# A nanobody interface on a DUF2116 family Zn-ribbon protein

The surface covered by the nanobody consists mainly of β-strands and their connecting loops, with a short helical stretch alongside, and it mixes aromatic and aliphatic side chains with polar and charged ones. It belongs to the target, a DUF2116 family Zn-ribbon domain-containing protein from unclassified Bacteroidota.

Target sequence: MKERKCLECSEVIYGRSDKKFCSDQCRNTFNNRTNSISNTYIRKVNYIIRKNRKILEESLENSEKDAIRINRKKLIDKGFNFDYYTNIYKTQNNKYYYFSYEYGFTKIDDEYYTVVLRREYLNE

Starting nanobody (VHH): QVQLVESGGGLVQAGGSLRLSCAASGSISGLGDMGWYRQAPGKERELVAAISYFGSTNYADSVKGRFTISRDNAKNTVYLQMNSLKPEDTAVYYCNFDTLYGGGPRGGGVNYWGKGTPVTVSS

Here is the predicted structure of the unmutated complex.
Amino acid sequence: MKERKCLECSEVIYGRSDKKFCSDQCRNTFNNRTNSISNTYIRKVNYIIRKNRKILEESLENSEKDAIRINRKKLIDKGFNFDYYTNIYKTQNNKYYYFSYEYGFTKIDDEYYTVVLRREYLNE
Amino acid sequence: QVQLVESGGGLVQAGGSLRLSCAASGSISGLGDMGWYRQAPGKERELVAAISYFGSTNYADSVKGRFTISRDNAKNTVYLQMNSLKPEDTAVYYCNFDTLYGGGPRGGGVNYWGKGTPVTVSS
């Protein structure tokens, strides 16, 4: 005897073998909860990356150039998260630039980073 | 499109000095590493020195303490001051620009190379 259980309430399901929920209510509750959890995580990650982008953008504010040197402590004090970015650019000299959208950073030494703006990312 | 023009090569006695220059022209933003590579006859091209946009430098061990790379971002120009030259430094020196541009929004940067400037160090 095959026992099939509702994905939401765990009660036995009767009917077609492809049925995953005992009712429309259980299907809706499961889908709403699952989507809410995924959307919350997506928004959390997006917030981190957007905050990083804003910190880097502000570092270049009033600069005449698309690059600036910034102290690591200043990035940390602003809440910069070094673990999140949208992409990595690796140079042929094995130097890594970490981008939060159009703004990126690369390490100079233990105290300083270079912040850059890559305008080409905006030309789509 | 970027064009790189090297200058400052030539013949010099061992122990002498030369200053190489490389000017980048065309549609250039200046973002990316600039540097110098060299290729001696029968050898592979090797890194000599590189400098990032904000001045971080990297040197080959064989030239440390003798060569100094510098960069003028306003002129899009990179320099290599070569002191205490040795016959082993004889090579064609190539300017390199590893840009953050030119590969499009979904691509990486583009490498540009100069035609090279010969340096001969006589004993």
């Amino acid at each position: 005897m095959k026992e099939r259980k509702c994905l939401e309430c765990s009660e036995v399901i009767y009917g077609r073998s492809d049925k995953k929920f005992c009712s429309d209510q259980c299907r809706n509750t499961f889908n709403n909860r699952t989507n809410s959890i995924s959307n919350t995580y997506i928004r959390k990650v997006n917030y981190i990356i957007r905050k990083n982008r804003k910190i880097l953008e502000e570092s270049l504010e009033n600069s005449e150039k698309d690059a600036i040197r910034i102290n690591r402590k200043k990035l940390i004090d602003k809440g910069f998260n070094f673990d999140y970015y949208t992409n990595i650019y690796k140079t042929q000299n094995n130097k890594y630039y970490y981008f939060s959208y159009e703004y990126g950073f690369t390490k100079i030494d233990d105290e300083y980073y270079t912040v850059v703006l890559r305008r080409e990312y905006l030309n789509e | 499109q970027v064009q790189l023009v090297e200058s400052g090569g030539g013949l010099v006695q061992a122990g002498g000095s030369l200053r190489l220059s490389c000017a980048a022209s065309g549609s250039i933003s200046g973002l990316g590493d600039m540097g110098w590579y060299r290729q001696a006859p029968g050898k592979e091209r090797e890194l000599v020195a590189a400098i990032s946009y904000f001045g971080s430098t990297n040197y080959a061990d064989s030239v440390k303490g003798r060569f100094t790379i510098s960069r003028d971002n306003a002129k899009n120009t990179v320099y290599l001051q070569m002191n205490s030259l040795k016959p082993e430094d004889t090579a064609v020196y190539y300017c390199n620009f590893d840009t953050l541009y030119g590969g499009g929004p979904r691509g990486g940067g583009v490498n540009y190379w100069g035609k090279g400037t010969p340096v001969t160090v006589s004993s």

Residues are numbered sequentially along each chain, without an antibody numbering scheme. All structures are predictions, and effects on binding are computed from them rather than measured.

In the starting model, the binder's CDR3 runs across target Tyr89, Thr91 and Gln92 and the segment from Val116 to Glu124. Binder Phe54, in CDR2, rests against target Ile68, Arg69 and Thr114, while binder Asp33, in CDR1, forms a salt bridge with target Lys95. Each candidate is made from the running best and compared with it.

## CDR3 at target Tyr89 to Gln92, and the CDR1 flank

The first candidate carries D98P in CDR3, and predicted affinity decreases sharply. Binder Asp98 lies against target Thr91 and hydrogen-bonds to the backbone of target Gln92, whereas the variant cannot be placed reliably. Proline cannot supply that side-chain bond and may also distort the base of the loop.

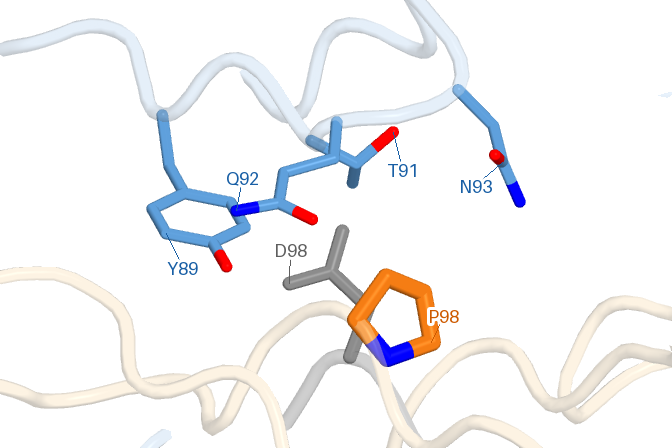
D98P laid onto the earlier pose near target Tyr89, Thr91, Gln92 and Asn93, with the old side chain gray, the new one orange and target residues blue. Only one of the repeated predictions is pictured each time, with dashes for its possible hydrogen bonds; the text counts only contacts that most of the models share.

With G109F, further along CDR3, predicted binding is weaker. The backbone of binder Gly109 hydrogen-bonds to target Tyr89. The variant's position on the target is uncertain, so crowding of this close approach by the ring is only a possible explanation.

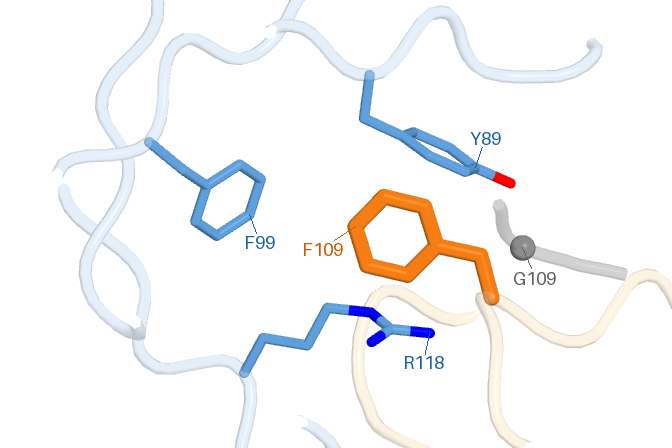
G109F with target Tyr89, Phe99 and Arg118.

The CDR1 mutation L31Y increases predicted affinity. The leucine only grazes target Asp66, Ala67 and Leu117, while the tyrosine settles against target Lys65, Asp66 and Ala67, suggesting that a broad ring covers this patch better. Binder Asp33 also trades its salt bridge for packing against target Lys95 and Thr91 and a hydrogen bond to the latter. L31Y enters the running best.

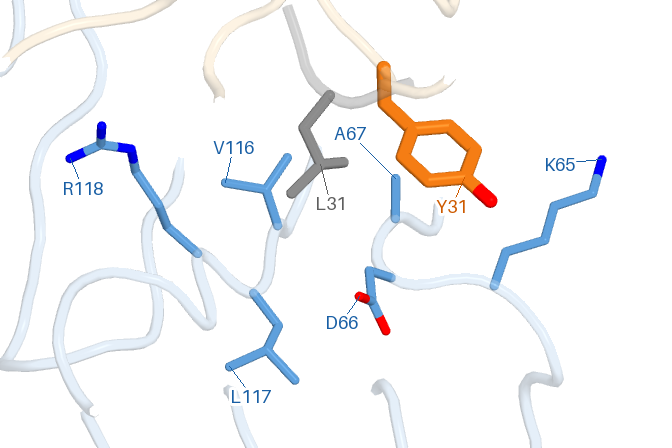
L31Y with target Lys65 to Ala67 and Val116 to Arg118.

Pairing G109L with N111L in CDR3 makes predicted binding much weaker. Beforehand, binder Gly109 bonds to target Tyr89 and binder Asn111 leans on target Gln92; afterwards, no dependable binding arrangement emerges. Leucines may suit these polar contacts poorly, but their separate effects are unknown.

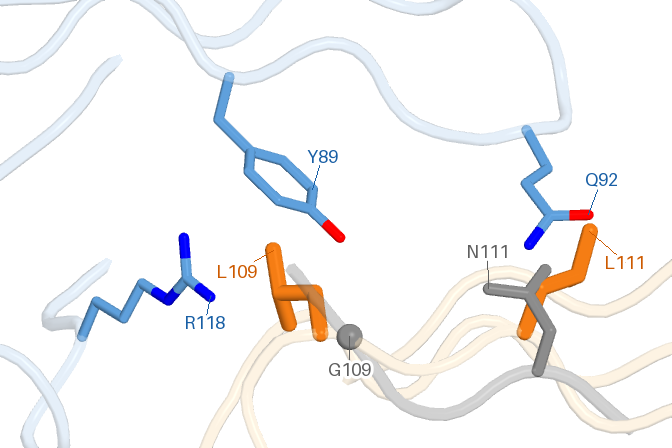
G109L and N111L with target Tyr89, Gln92 and Arg118.

## CDR2 beside target Lys95, and the length of CDR3

S56I, in CDR2, brings a large decrease in predicted affinity. Binder Ser56 hydrogen-bonds to target Lys95 and touches target Ile108. Isoleucine removes the hydroxyl and adds branched bulk that may not fit, although the modelled complex is too uncertain to show this.

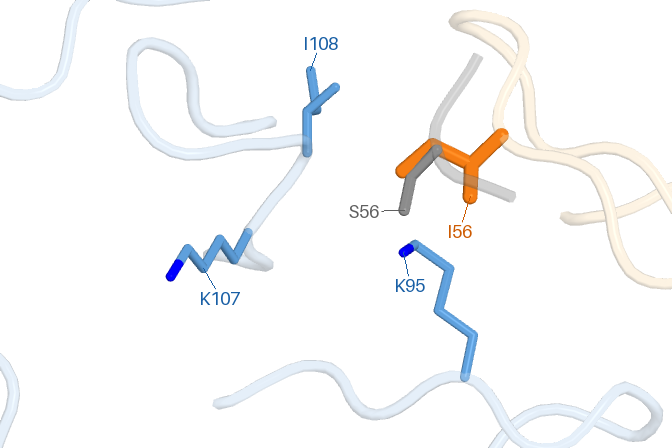
S56I with target Lys95, Lys107 and Ile108.

The next candidate places P105R in the middle of CDR3, and predicted binding weakens. The proline rests against target Asn123 and Glu124, but the arginine only brushes Asn123 and forms no salt bridge with the nearby glutamates. Binder Tyr101 and Gly104 also lose hydrogen bonds to target Leu117 and Arg118, respectively, so the disturbance appears to spread along the loop.

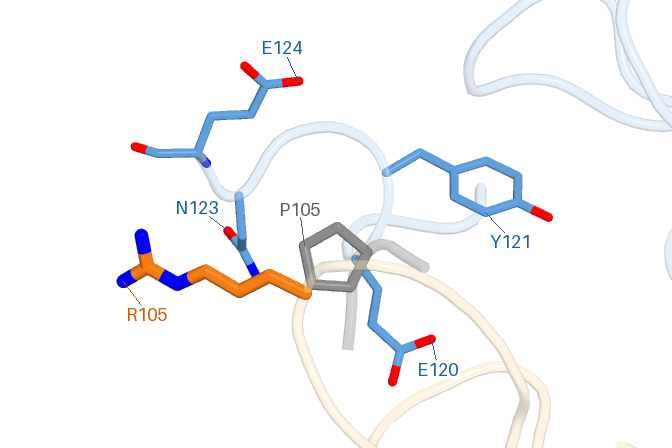
P105R with target Glu120, Tyr121, Asn123 and Glu124.

D98S, at the base of CDR3, lowers predicted affinity. In the running best, the aspartate hydrogen-bonds to target Tyr89 and the Gln92 backbone and sits against target Thr91. Serine makes only marginal contact with target Gln92 and Asn93, and binder Asp33 loses its hold on target Thr91. Together with D98P, this suggests that the site needs the reach and hydrogen bonding of the carboxylate.

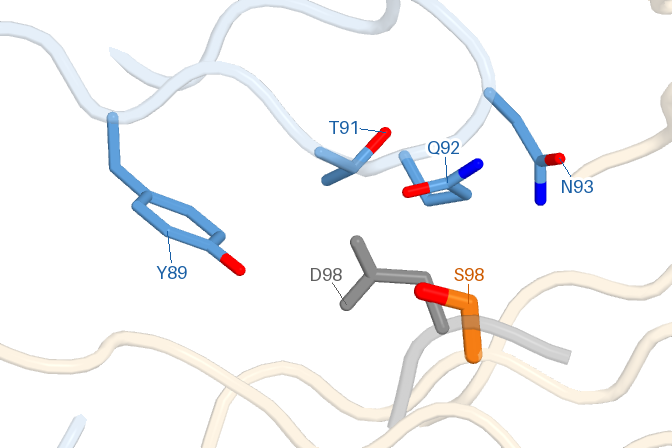
D98S with target Tyr89, Thr91, Gln92 and Asn93.

When N96H and G108E are introduced together in CDR3, predicted binding is weaker. Binder Asn96 contacts target Gln92 and hydrogen-bonds to target Asn93, both of which histidine scarcely reaches. The new glutamate meets target Tyr89, but the glycine's backbone bond to target Arg118 disappears. Either loss could be responsible.

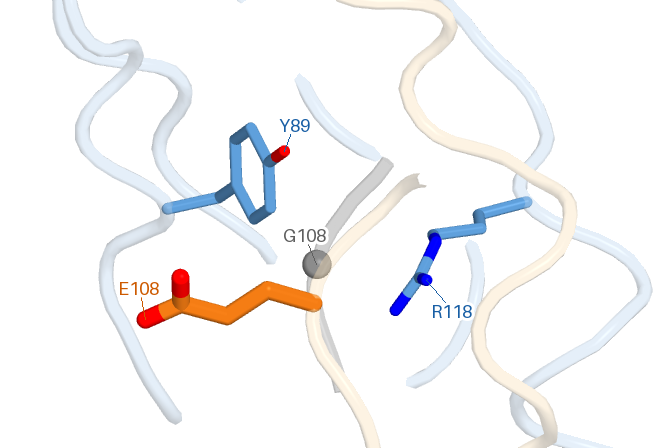
G108E with target Tyr89 and Arg118.

With S56G in CDR2, predicted affinity increases. The serine's hydrogen bond to target Lys95 and packing against target Ile108 dwindle to faint contacts, and binder Tyr37 loses its bond to target Asn93. The contacts therefore do not explain the gain; glycine may relieve crowding or backbone strain. S56G is carried forward with L31Y.

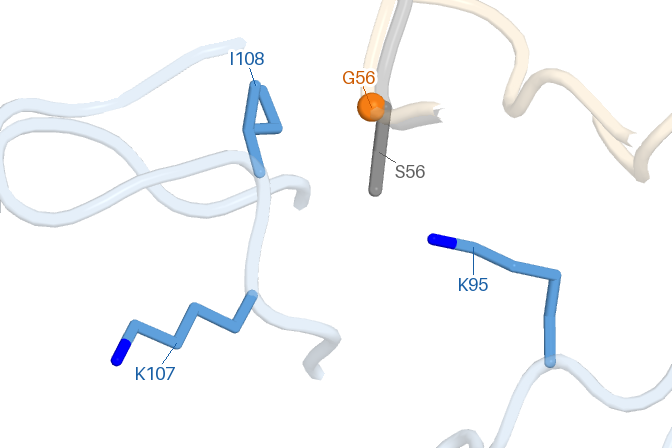
S56G with target Lys95, Lys107 and Ile108.

Combining G104N and G109P in CDR3 decreases predicted affinity. Binder position 104 stays on the fringe of target Glu120, while the proline gives up the glycine's bond to target Tyr89 and finds no consistent partner. Binder Gly107 also loses its backbone bond to target Arg118. The loop probably shifts, through either mutation or both.

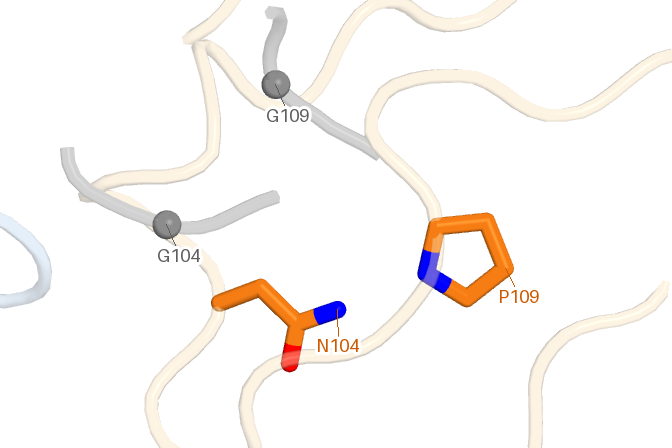
G104N and G109P, with the old binder laid onto the new pose and no target residue near enough to draw.

The CDR3 mutation P105S leaves predicted binding essentially unchanged and is not retained. The proline now only skims the target's C-terminal segment, whereas serine lies against target Tyr121 and Glu124. This peripheral position seems to accept a small replacement more readily than arginine.

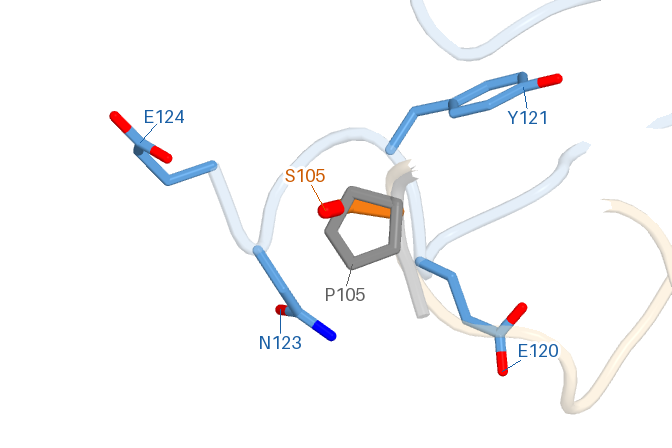
P105S with target Glu120, Tyr121, Asn123 and Glu124.

## CDR1 and CDR2 against the target strands

G56N, in CDR2, makes predicted binding far weaker. Unlike glycine, asparagine hydrogen-bonds to target Lys95 and the Ile108 backbone, and it also packs against Ile108. However, amid other rearrangements, binder Asp33 loses packing with target Asn93 and Lys95, and binder Tyr37 exchanges a bond to target Gln92 for one to Asn93. The local gains may come at the expense of the wider fit.

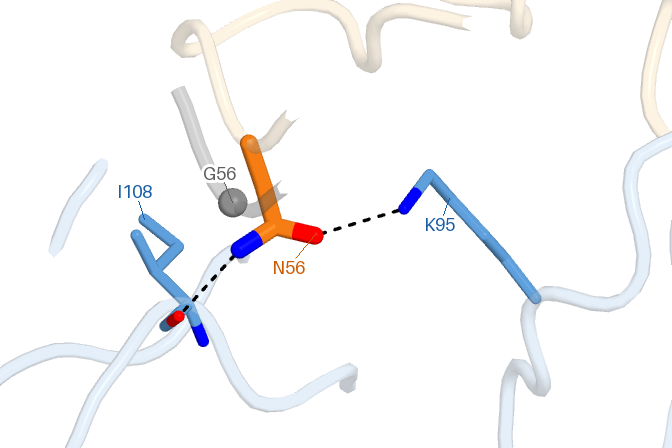
G56N with target Lys95 and Ile108.

A candidate with G35K in CDR1 and F54L in CDR2 shows a steep decrease in predicted affinity. Binder Gly35 lies just within reach of target Asn93, and binder Phe54 spans target Ala67, Ile68, Arg69 and Thr114. The variant has no trustworthy placement. Lysine may be too large for its site, or leucine too small to replace the ring.

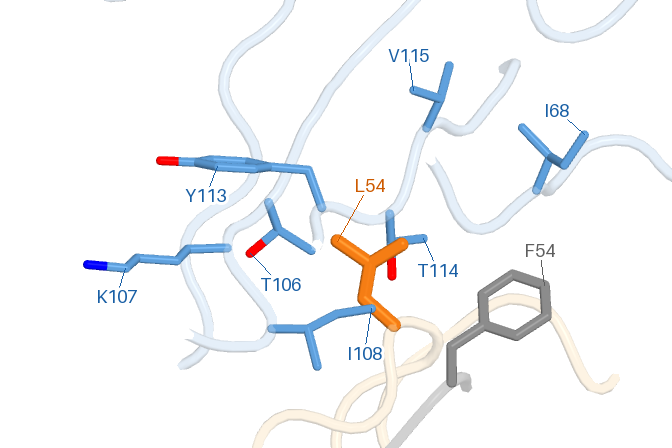
F54L laid onto the earlier pose, with target residues including Ile68, Ile108 and Thr114.

With Y31R in CDR1 and G56V in CDR2, predicted binding is much weaker. The mutations remove the ring covering target Lys65 to Ala67 and add bulk where glycine lightly meets target Lys95 and Ile108. The new contacts cannot be assigned with confidence. Valine is branched like the isoleucine tried earlier, but the arginine may contribute too.

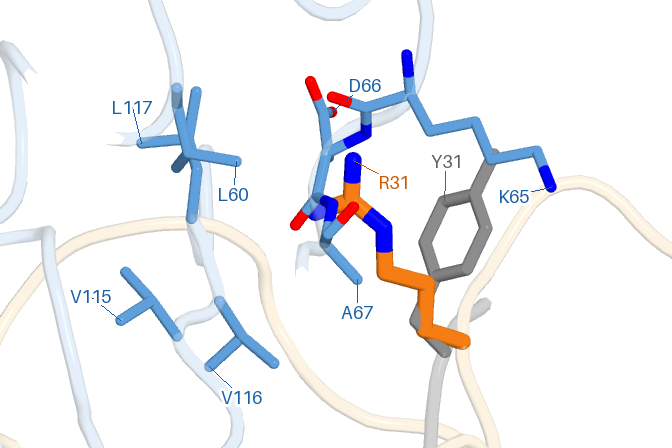
Y31R laid onto the earlier pose, with target residues including Lys65, Asp66, Ala67 and Leu117.

## The target surface around Arg118 and Asp66

Y101R and G109P together, both in CDR3, increase predicted affinity. Binder Tyr101 hydrogen-bonds to target Asp66 at this stage, and the arginine instead forms a salt bridge with target Glu120. The proline replaces the glycine's backbone bond with packing against target Tyr89 and Arg118. Charge pairing and a stiffer loop could both help, but neither mutation is tested alone, and the earlier result with G104N suggests that the proline's effect depends on context. Both join the running best.

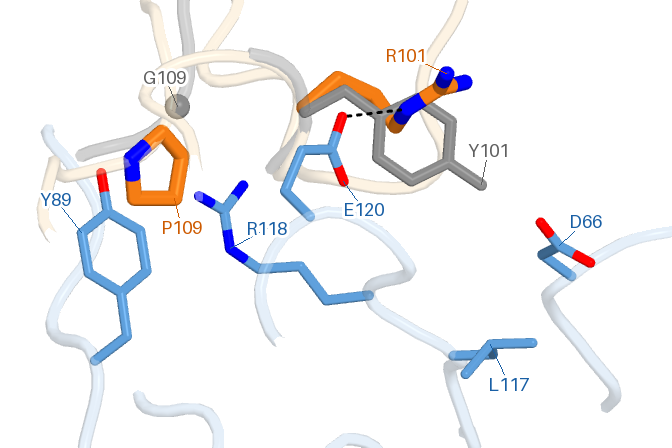
Y101R and G109P with target Asp66, Tyr89, Leu117, Arg118 and Glu120.

Introducing Y31N in CDR1 with G102L in CDR3 greatly decreases predicted affinity. Asparagine substitutes hydrogen bonds to the backbone of target Lys65 and Asp66 for the tyrosine's broad packing. Leucine contacts target Tyr89, but the glycine's backbone bonds to target Arg118 and Glu120 vanish, as does the bond from binder Gly104 to Arg118. Lost ring coverage and a displaced CDR3 are both plausible causes.

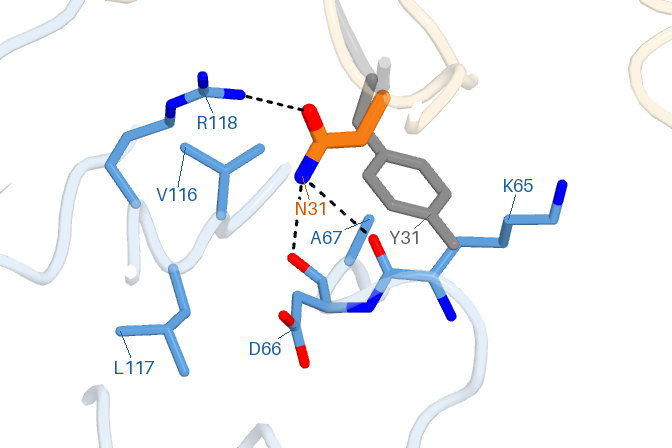
Y31N with target Lys65 to Ala67 and Val116 to Arg118.

After Y53F in CDR2, predicted affinity is about the same, and the running best stands. The tyrosine makes only glancing contact with target Lys65 and the phenylalanine has no persistent partner, so the hydroxyl appears to contribute little.

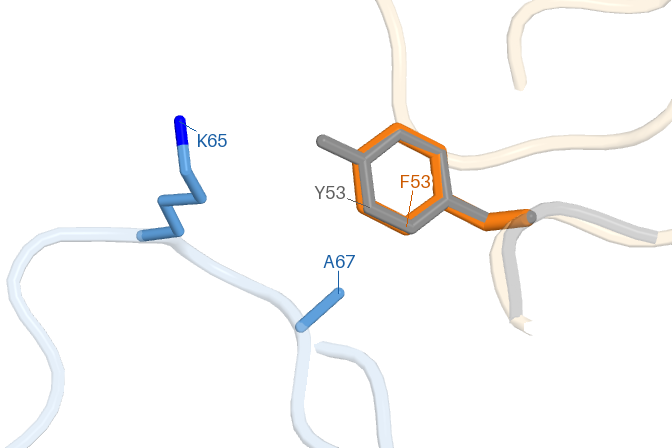
Y53F with target Lys65 and Ala67.

## The interface as a whole

The best design overall carries L31Y, S56G, Y101R and G109P. Its predicted binding is far stronger than that of the starting nanobody, and its interface is modelled with confidence.

Final sequence: QVQLVESGGGLVQAGGSLRLSCAASGSISGYGDMGWYRQAPGKERELVAAISYFGGTNYADSVKGRFTISRDNAKNTVYLQMNSLKPEDTAVYYCNFDTLRGGGPRGGPVNYWGKGTPVTVSS

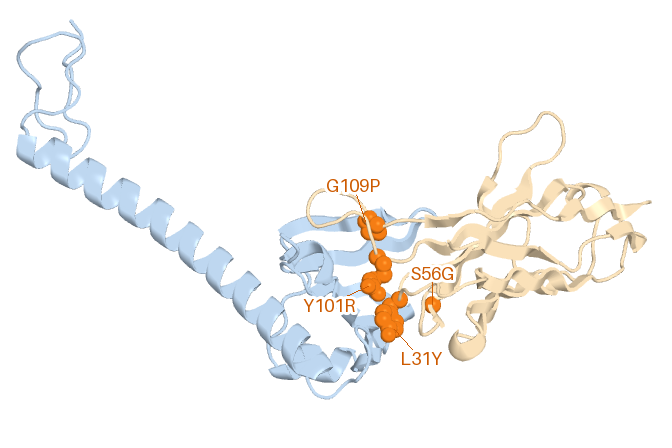
The final complex, with the target pale blue, the binder pale orange and the side chains that differ from the start as orange spheres.

The predictions favor a polar center around target Thr91, Gln92 and Asn93, served by hydrogen bonds from binder Asp33, Tyr37, Asn96 and Asp98. Of these, only Asp98 is tested by single mutations. Around this center they favor an aromatic ring at binder position 31 against target Lys65 to Ala67. Binder Phe54 and Leu100 supply further packing, the latter against target Tyr89, Tyr97 and Val116, although their individual contributions are not isolated.

Near target Arg118 and Glu120, the favored CDR3 keeps glycines at 102, 104 and 107 for backbone hydrogen bonds and combines a positive charge at 101 with proline at 109. Binder positions 53 and 105 tolerate the modest changes to phenylalanine and serine, respectively. The predictions argue against replacing binder Asp98, placing arginine at 105 or putting a large hydrophobic residue at 109. At binder position 56 they favor glycine, even over side chains that make more direct contact with the target.